# Design review of a minibinder against a GNAT family N-acetyltransferase

The binder covered a mixed surface on its target, a GNAT family N-acetyltransferase: a helical face bearing hydrophobic and charged side chains, neighbouring strands, and loops carrying acids and tryptophans. All structures and binding effects described here were predicted from modelled interfaces, not measured.

Target sequence: MANAPASIREGTRPGDLGAVAALHGVLYTREYGMDATMEAYVAAGLADLWLAWARDGTHDAGRLWVADLDGEVVGATGLTRGDEAPGWYQLRWVVLDPRARGHGLGRALFEAAMAEARTRDAAGVYLWTIAGLEAAHHLYKSAGFRLTHSEPARKWGVEAVEQRMELAL

Starting binder, 85 residues: GLLDFDLSDPEAREELGRLARQALAAERRLRSGESDPEADEEILQEFREFVRAAIEESSARNGKGYDLDRAVADVLEYYRQQRAI

In the starting model, the binder's first helix lay against the target's acidic D83–E84 loop, while its third helix and short C-terminal tail reached target Y41, W128 and W156. Each mutant was made from the incumbent, the best design so far, and compared with it. Mutations always refer to the binder.

Mutant 1. With R18Y and R28E, the binder was predicted to hold the target far less firmly. Y18 still touched target D83, as the arginine had. E28 hydrogen-bonded to target H149 but gave up the salt bridge to E84 and the packing against W128 and R164. Placing an acid near that acidic loop was a plausible cost, although R18Y may have contributed.

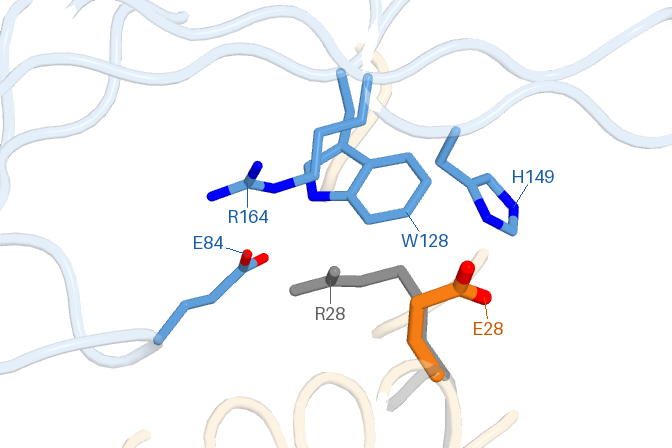
R28E with target E84, W128, H149 and R164; in close-ups the old side chain is gray, the new one orange and the target's residues blue. Only one of the repeated predictions is pictured each time, with dashes for its possible hydrogen bonds; the description keeps to bonds found in a majority of the models.

Mutant 2. The E77A, Q82K, R83Y variant was predicted to bind much worse, and the model could not place it reliably. In the incumbent's third helix, E77 had made no stable contact, Q82 had rested on target Y41, and R83 had lain against W128 while pairing with E162. Losing that charge pair may have mattered, but there were no trustworthy new contacts to examine.

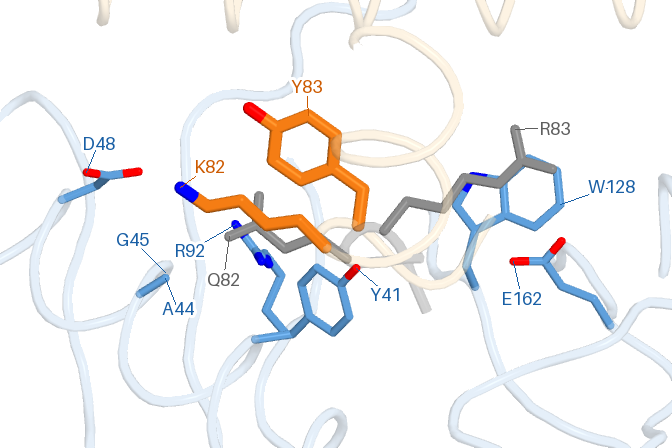
R83Y and Q82K, laid onto the earlier design's pose, with target Y41, A44, G45, D48, R92, W128 and E162.

Mutant 3. The modelled interaction between the target and the A12L, S32E variant benefited. Position 12 made no lasting contact as either residue. Further along the first helix, E32 gained a hydrogen bond to target H149, which the shorter serine had not engaged. That bond was the visible gain, though leucine could have helped indirectly. Both mutations entered the incumbent.

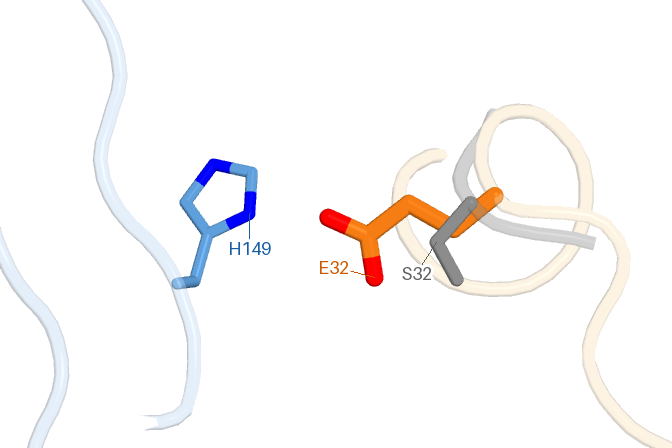
S32E with target H149.

Mutant 4. With Q81R and R83Q, the predicted hold on the target was far weaker. R81 stayed against target Y41 and K155 but lost the hydrogen bonds to R154 and W156, and it brought positive charge to an already basic loop. Q83 kept its backbone bond to target Q90 and its contact with W128, but forfeited the salt bridges R83 had made to E151 and E162. Either change could have hurt.

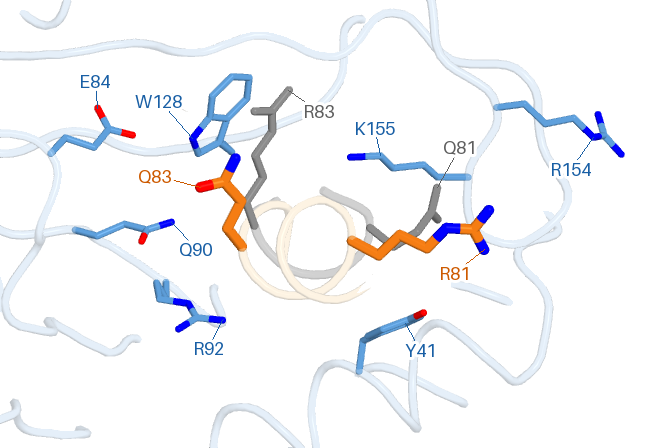
Q81R and R83Q with target Y41, E84, Q90, R92, W128, R154 and K155.

Mutant 5. The E14L, R83K variant bound far worse in the prediction. L14 traded a salt bridge with target R55 for packing against D48, L51, A52 and R55. K83 still paired with target E162, though not E151, and nearby binder residues Q81 and Q82 lost hydrogen bonds to the target backbone. Positive charge alone may not have substituted for arginine's broad, flat tip, but the leucine's share was unresolved.

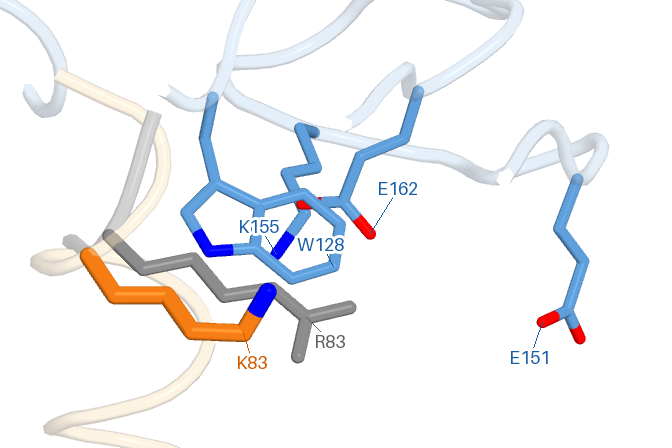
R83K with target W128, E151, K155 and E162.

Mutant 6. The computed interaction with the A25L, R83S variant suffered badly, and no dependable binding arrangement emerged. A25 had sat against target E84, where leucine might have been crowded. Serine offered neither the reach nor the charge that R83 had used at target W128, E151 and E162. Both explanations rested on the incumbent's structure alone.

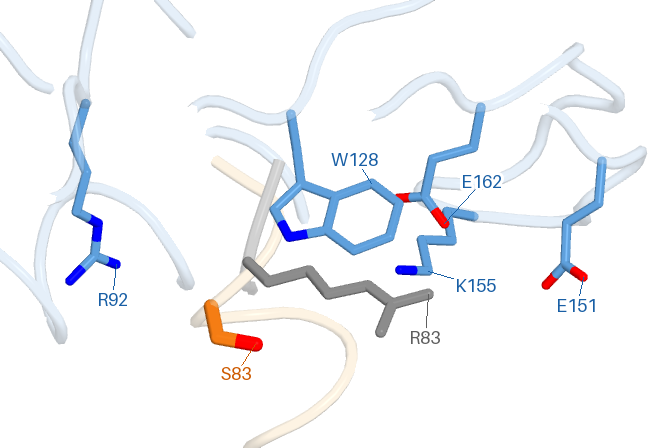
R83S with target R92, W128, E151, K155 and E162.

Mutant 7. With E32V and A84V, the binder was expected to hold the target less firmly, and neither mutation was kept. V32 lost the hydrogen bond to target H149. In the tail, V84 added target T129, K155 and E162 to alanine's contacts with W128 and W156, while the backbone bonding of binder Q81 and Q82 shifted. The branched side chain may have fitted awkwardly despite touching more.

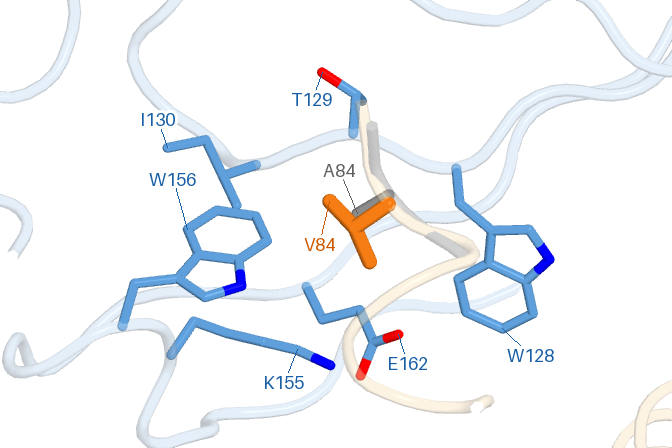
A84V with target W128, T129, I130, K155, W156 and E162.

Mutant 8. The R13Q, R80Q, A84S variant was predicted to bind worse. Q13 lost a salt bridge to target D48, whereas Q80 preserved the backbone bond to K155. S84 stayed against the target's tryptophans and added hydrogen bonds to K155 and E162. These may have failed to repay the lost charge pair or the cost of stripping water from a hydroxyl.

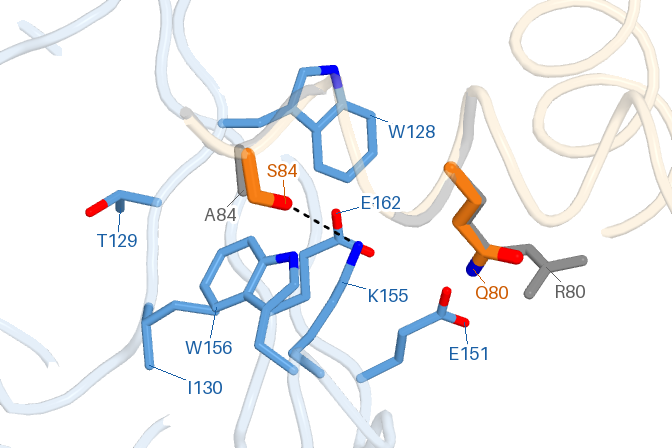
A84S and R80Q with target W128, T129, I130, E151, K155, W156 and E162.

Mutant 9. The predicted interaction with the Q22N, Y78F, A84N variant suffered greatly. The shorter N22 only grazed target D83, and F78 still met Y41. N84 gained hydrogen bonds to target K155, E162 and the T129 backbone. The contacts did not explain so large a drop, though every enlargement of binder A84 had now accompanied a setback.

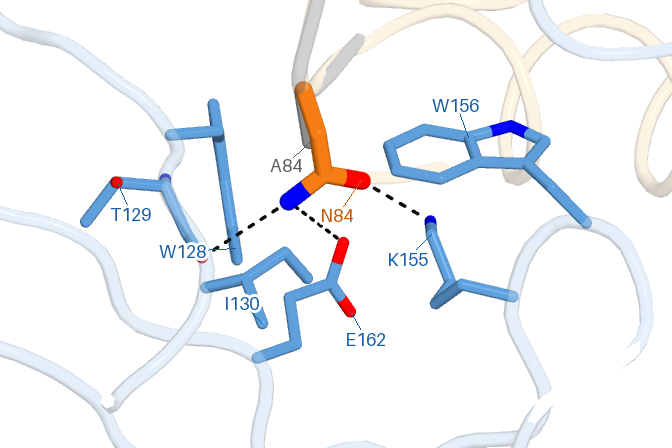
A84N with target W128, T129, I130, K155, W156 and E162.

Mutant 10. With D4K, E14A and L19P, the modelled binder held the target more firmly, and all were carried forward. Positions 4 and 19 had no steady contact before or after. A14 gave up the salt bridge to target R55 and scarcely reached it. Elsewhere, binder P10 met target L51, R13 settled against D48, and R18 formed a salt bridge with D83. The first helix may have reseated, perhaps because of the smaller alanine or the proline, which tends to bend helices.

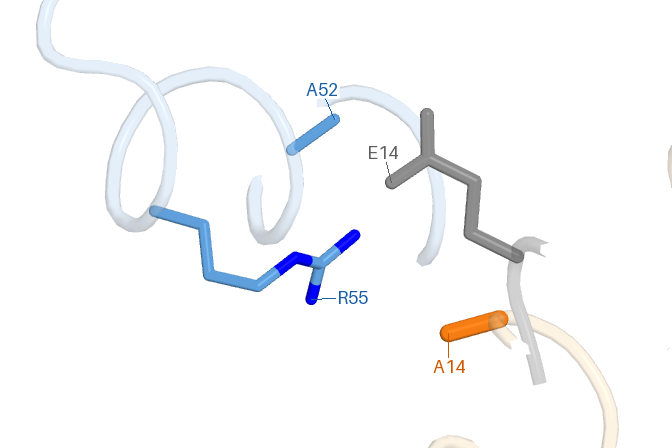
E14A with target A52 and R55.

Mutant 11. The A25S, Y78E variant was computed to bind much worse. S25 hydrogen-bonded to target E84, and E78 remained against Y41, but without an aromatic ring to pair with it. Binder R13, R28 and R29 lost contacts with target D48, R164 and E84, respectively. Adding polarity at these packing positions may have unsettled the wider interface.

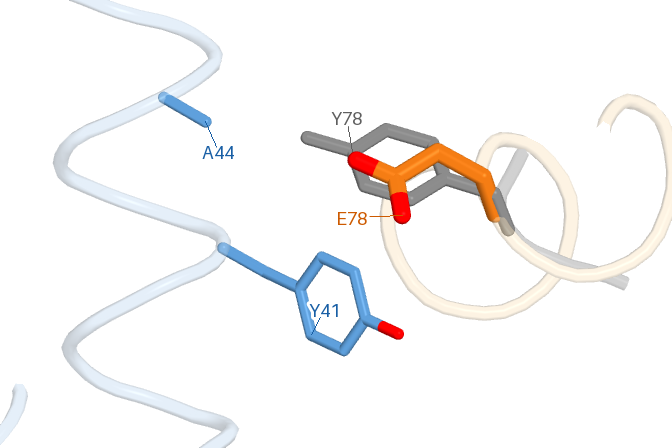
Y78E with target Y41 and A44.

Mutant 12. The modelled interaction with the A14W, Y78V variant suffered heavily. W14 reached target A52 and R55, while neighbouring binder R13 lost its packing against D48. V78 was too short to do more than brush target Y41. Bulk at 14, lost ring contact at 78, or both could have been responsible.

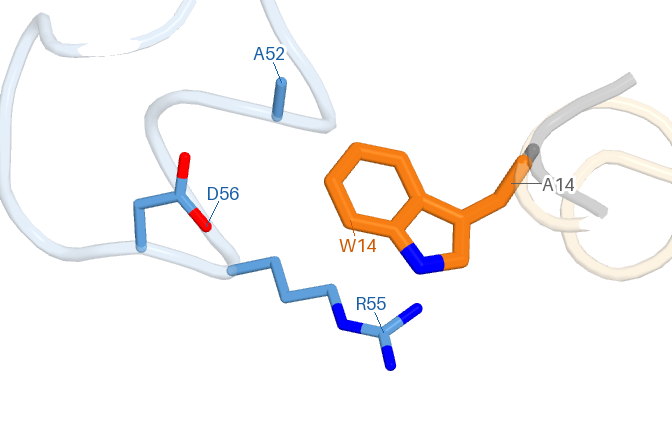
A14W with target A52, R55 and D56.

Mutant 13. With Q82Y and I85L, the binder's predicted grip was far looser. Y82 left target Y41 for G45, D48 and R92. The terminal L85 retained target M38, V42 and W156 but lost Y41 and a backbone bond to W93. Binder Q81 also lost its hydrogen bonds to target R154 and W156, suggesting that the whole C-terminal segment had shifted.

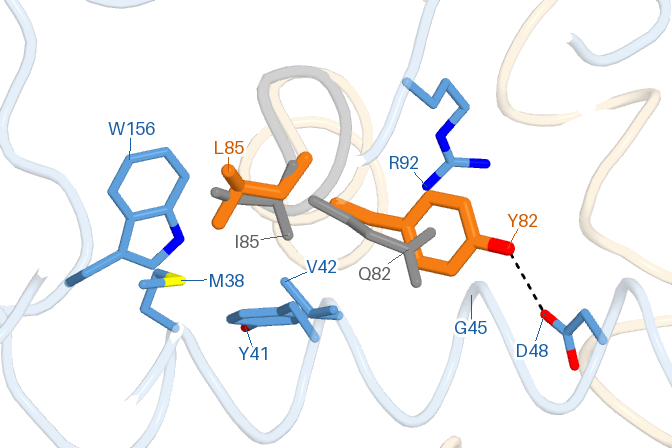
I85L and Q82Y with target M38, Y41, V42, G45, D48, R92 and W156.

Mutant 14. The E41R, Q81M variant was predicted to bind better and became the incumbent. Binder position 41, in the second helix, made no stable contact either way. M81 lost glutamine's side-chain hydrogen bonds but kept its backbone bond to target W156, and now nestled against that residue as well as Y41 and K155. A flexible, nonpolar chain plausibly suited this aromatic setting, although E41R was never tested separately.

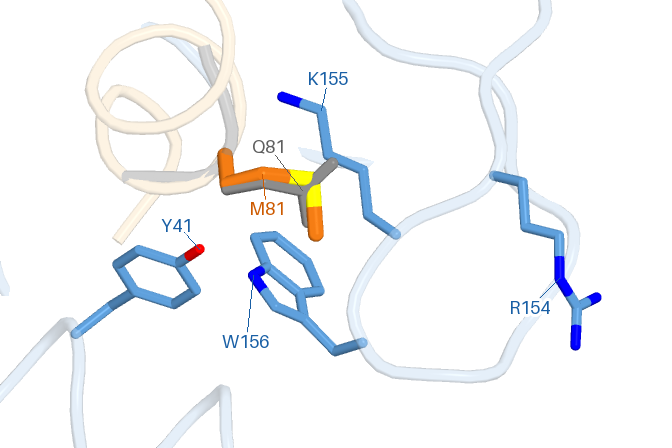
Q81M with target Y41, R154, K155 and W156.

Mutant 15. The computed interaction with the R21S, E32Y variant suffered. S21 still touched target D83 but could not form the salt bridge, and binder Q22 and R29 lost their contacts with that loop. Y32 replaced the hydrogen bond to target H149 with packing. A weaker attachment to the acidic loop was a likely contributor.

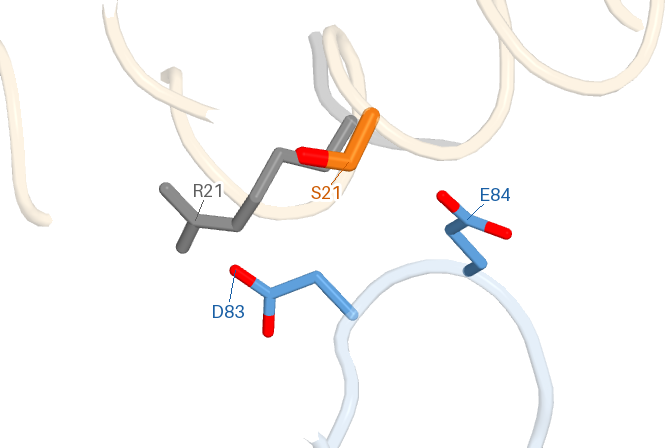
R21S with target D83 and E84.

The best design overall was mutant 14, carrying D4K, A12L, E14A, L19P, S32E, E41R and Q81M. It was predicted to bind far better than the starting design, with a confidently modelled interface.

Final binder: GLLKFDLSDPELRAELGRPARQALAAERRLREGESDPEADREILQEFREFVRAAIEESSARNGKGYDLDRAVADVLEYYRMQRAI

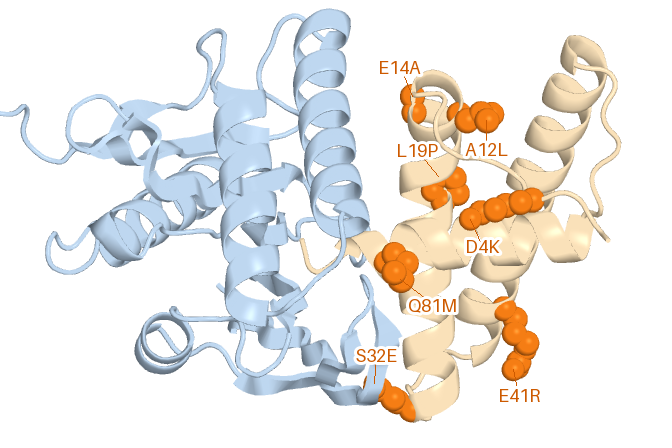
The whole final complex, with the target pale blue, the binder pale orange and side chains that differ from the start as orange spheres.

Because mutations always came in groups, preferences at single positions remained inferences. Along the binder's first helix, the predictions favored arginines facing target acids: R13 at D48, R18 and R21 at D83, and R28 at E84. They also favored alanine at 14 and 25, and glutamate at 32 for target H149.

At the binder's C-terminus, they favored Y78 and Q82 against target Y41, methionine at 81 between Y41 and W156, and arginine at 83 beside W128 and E162. A small A84 and an I85 against target M38, V42 and W156 completed the fit. The predictions argued against replacing R83, even with lysine, removing the arginines at the acidic loop, or putting bulk at 14 or 84, where extra contacts repeatedly accompanied weaker modelled binding.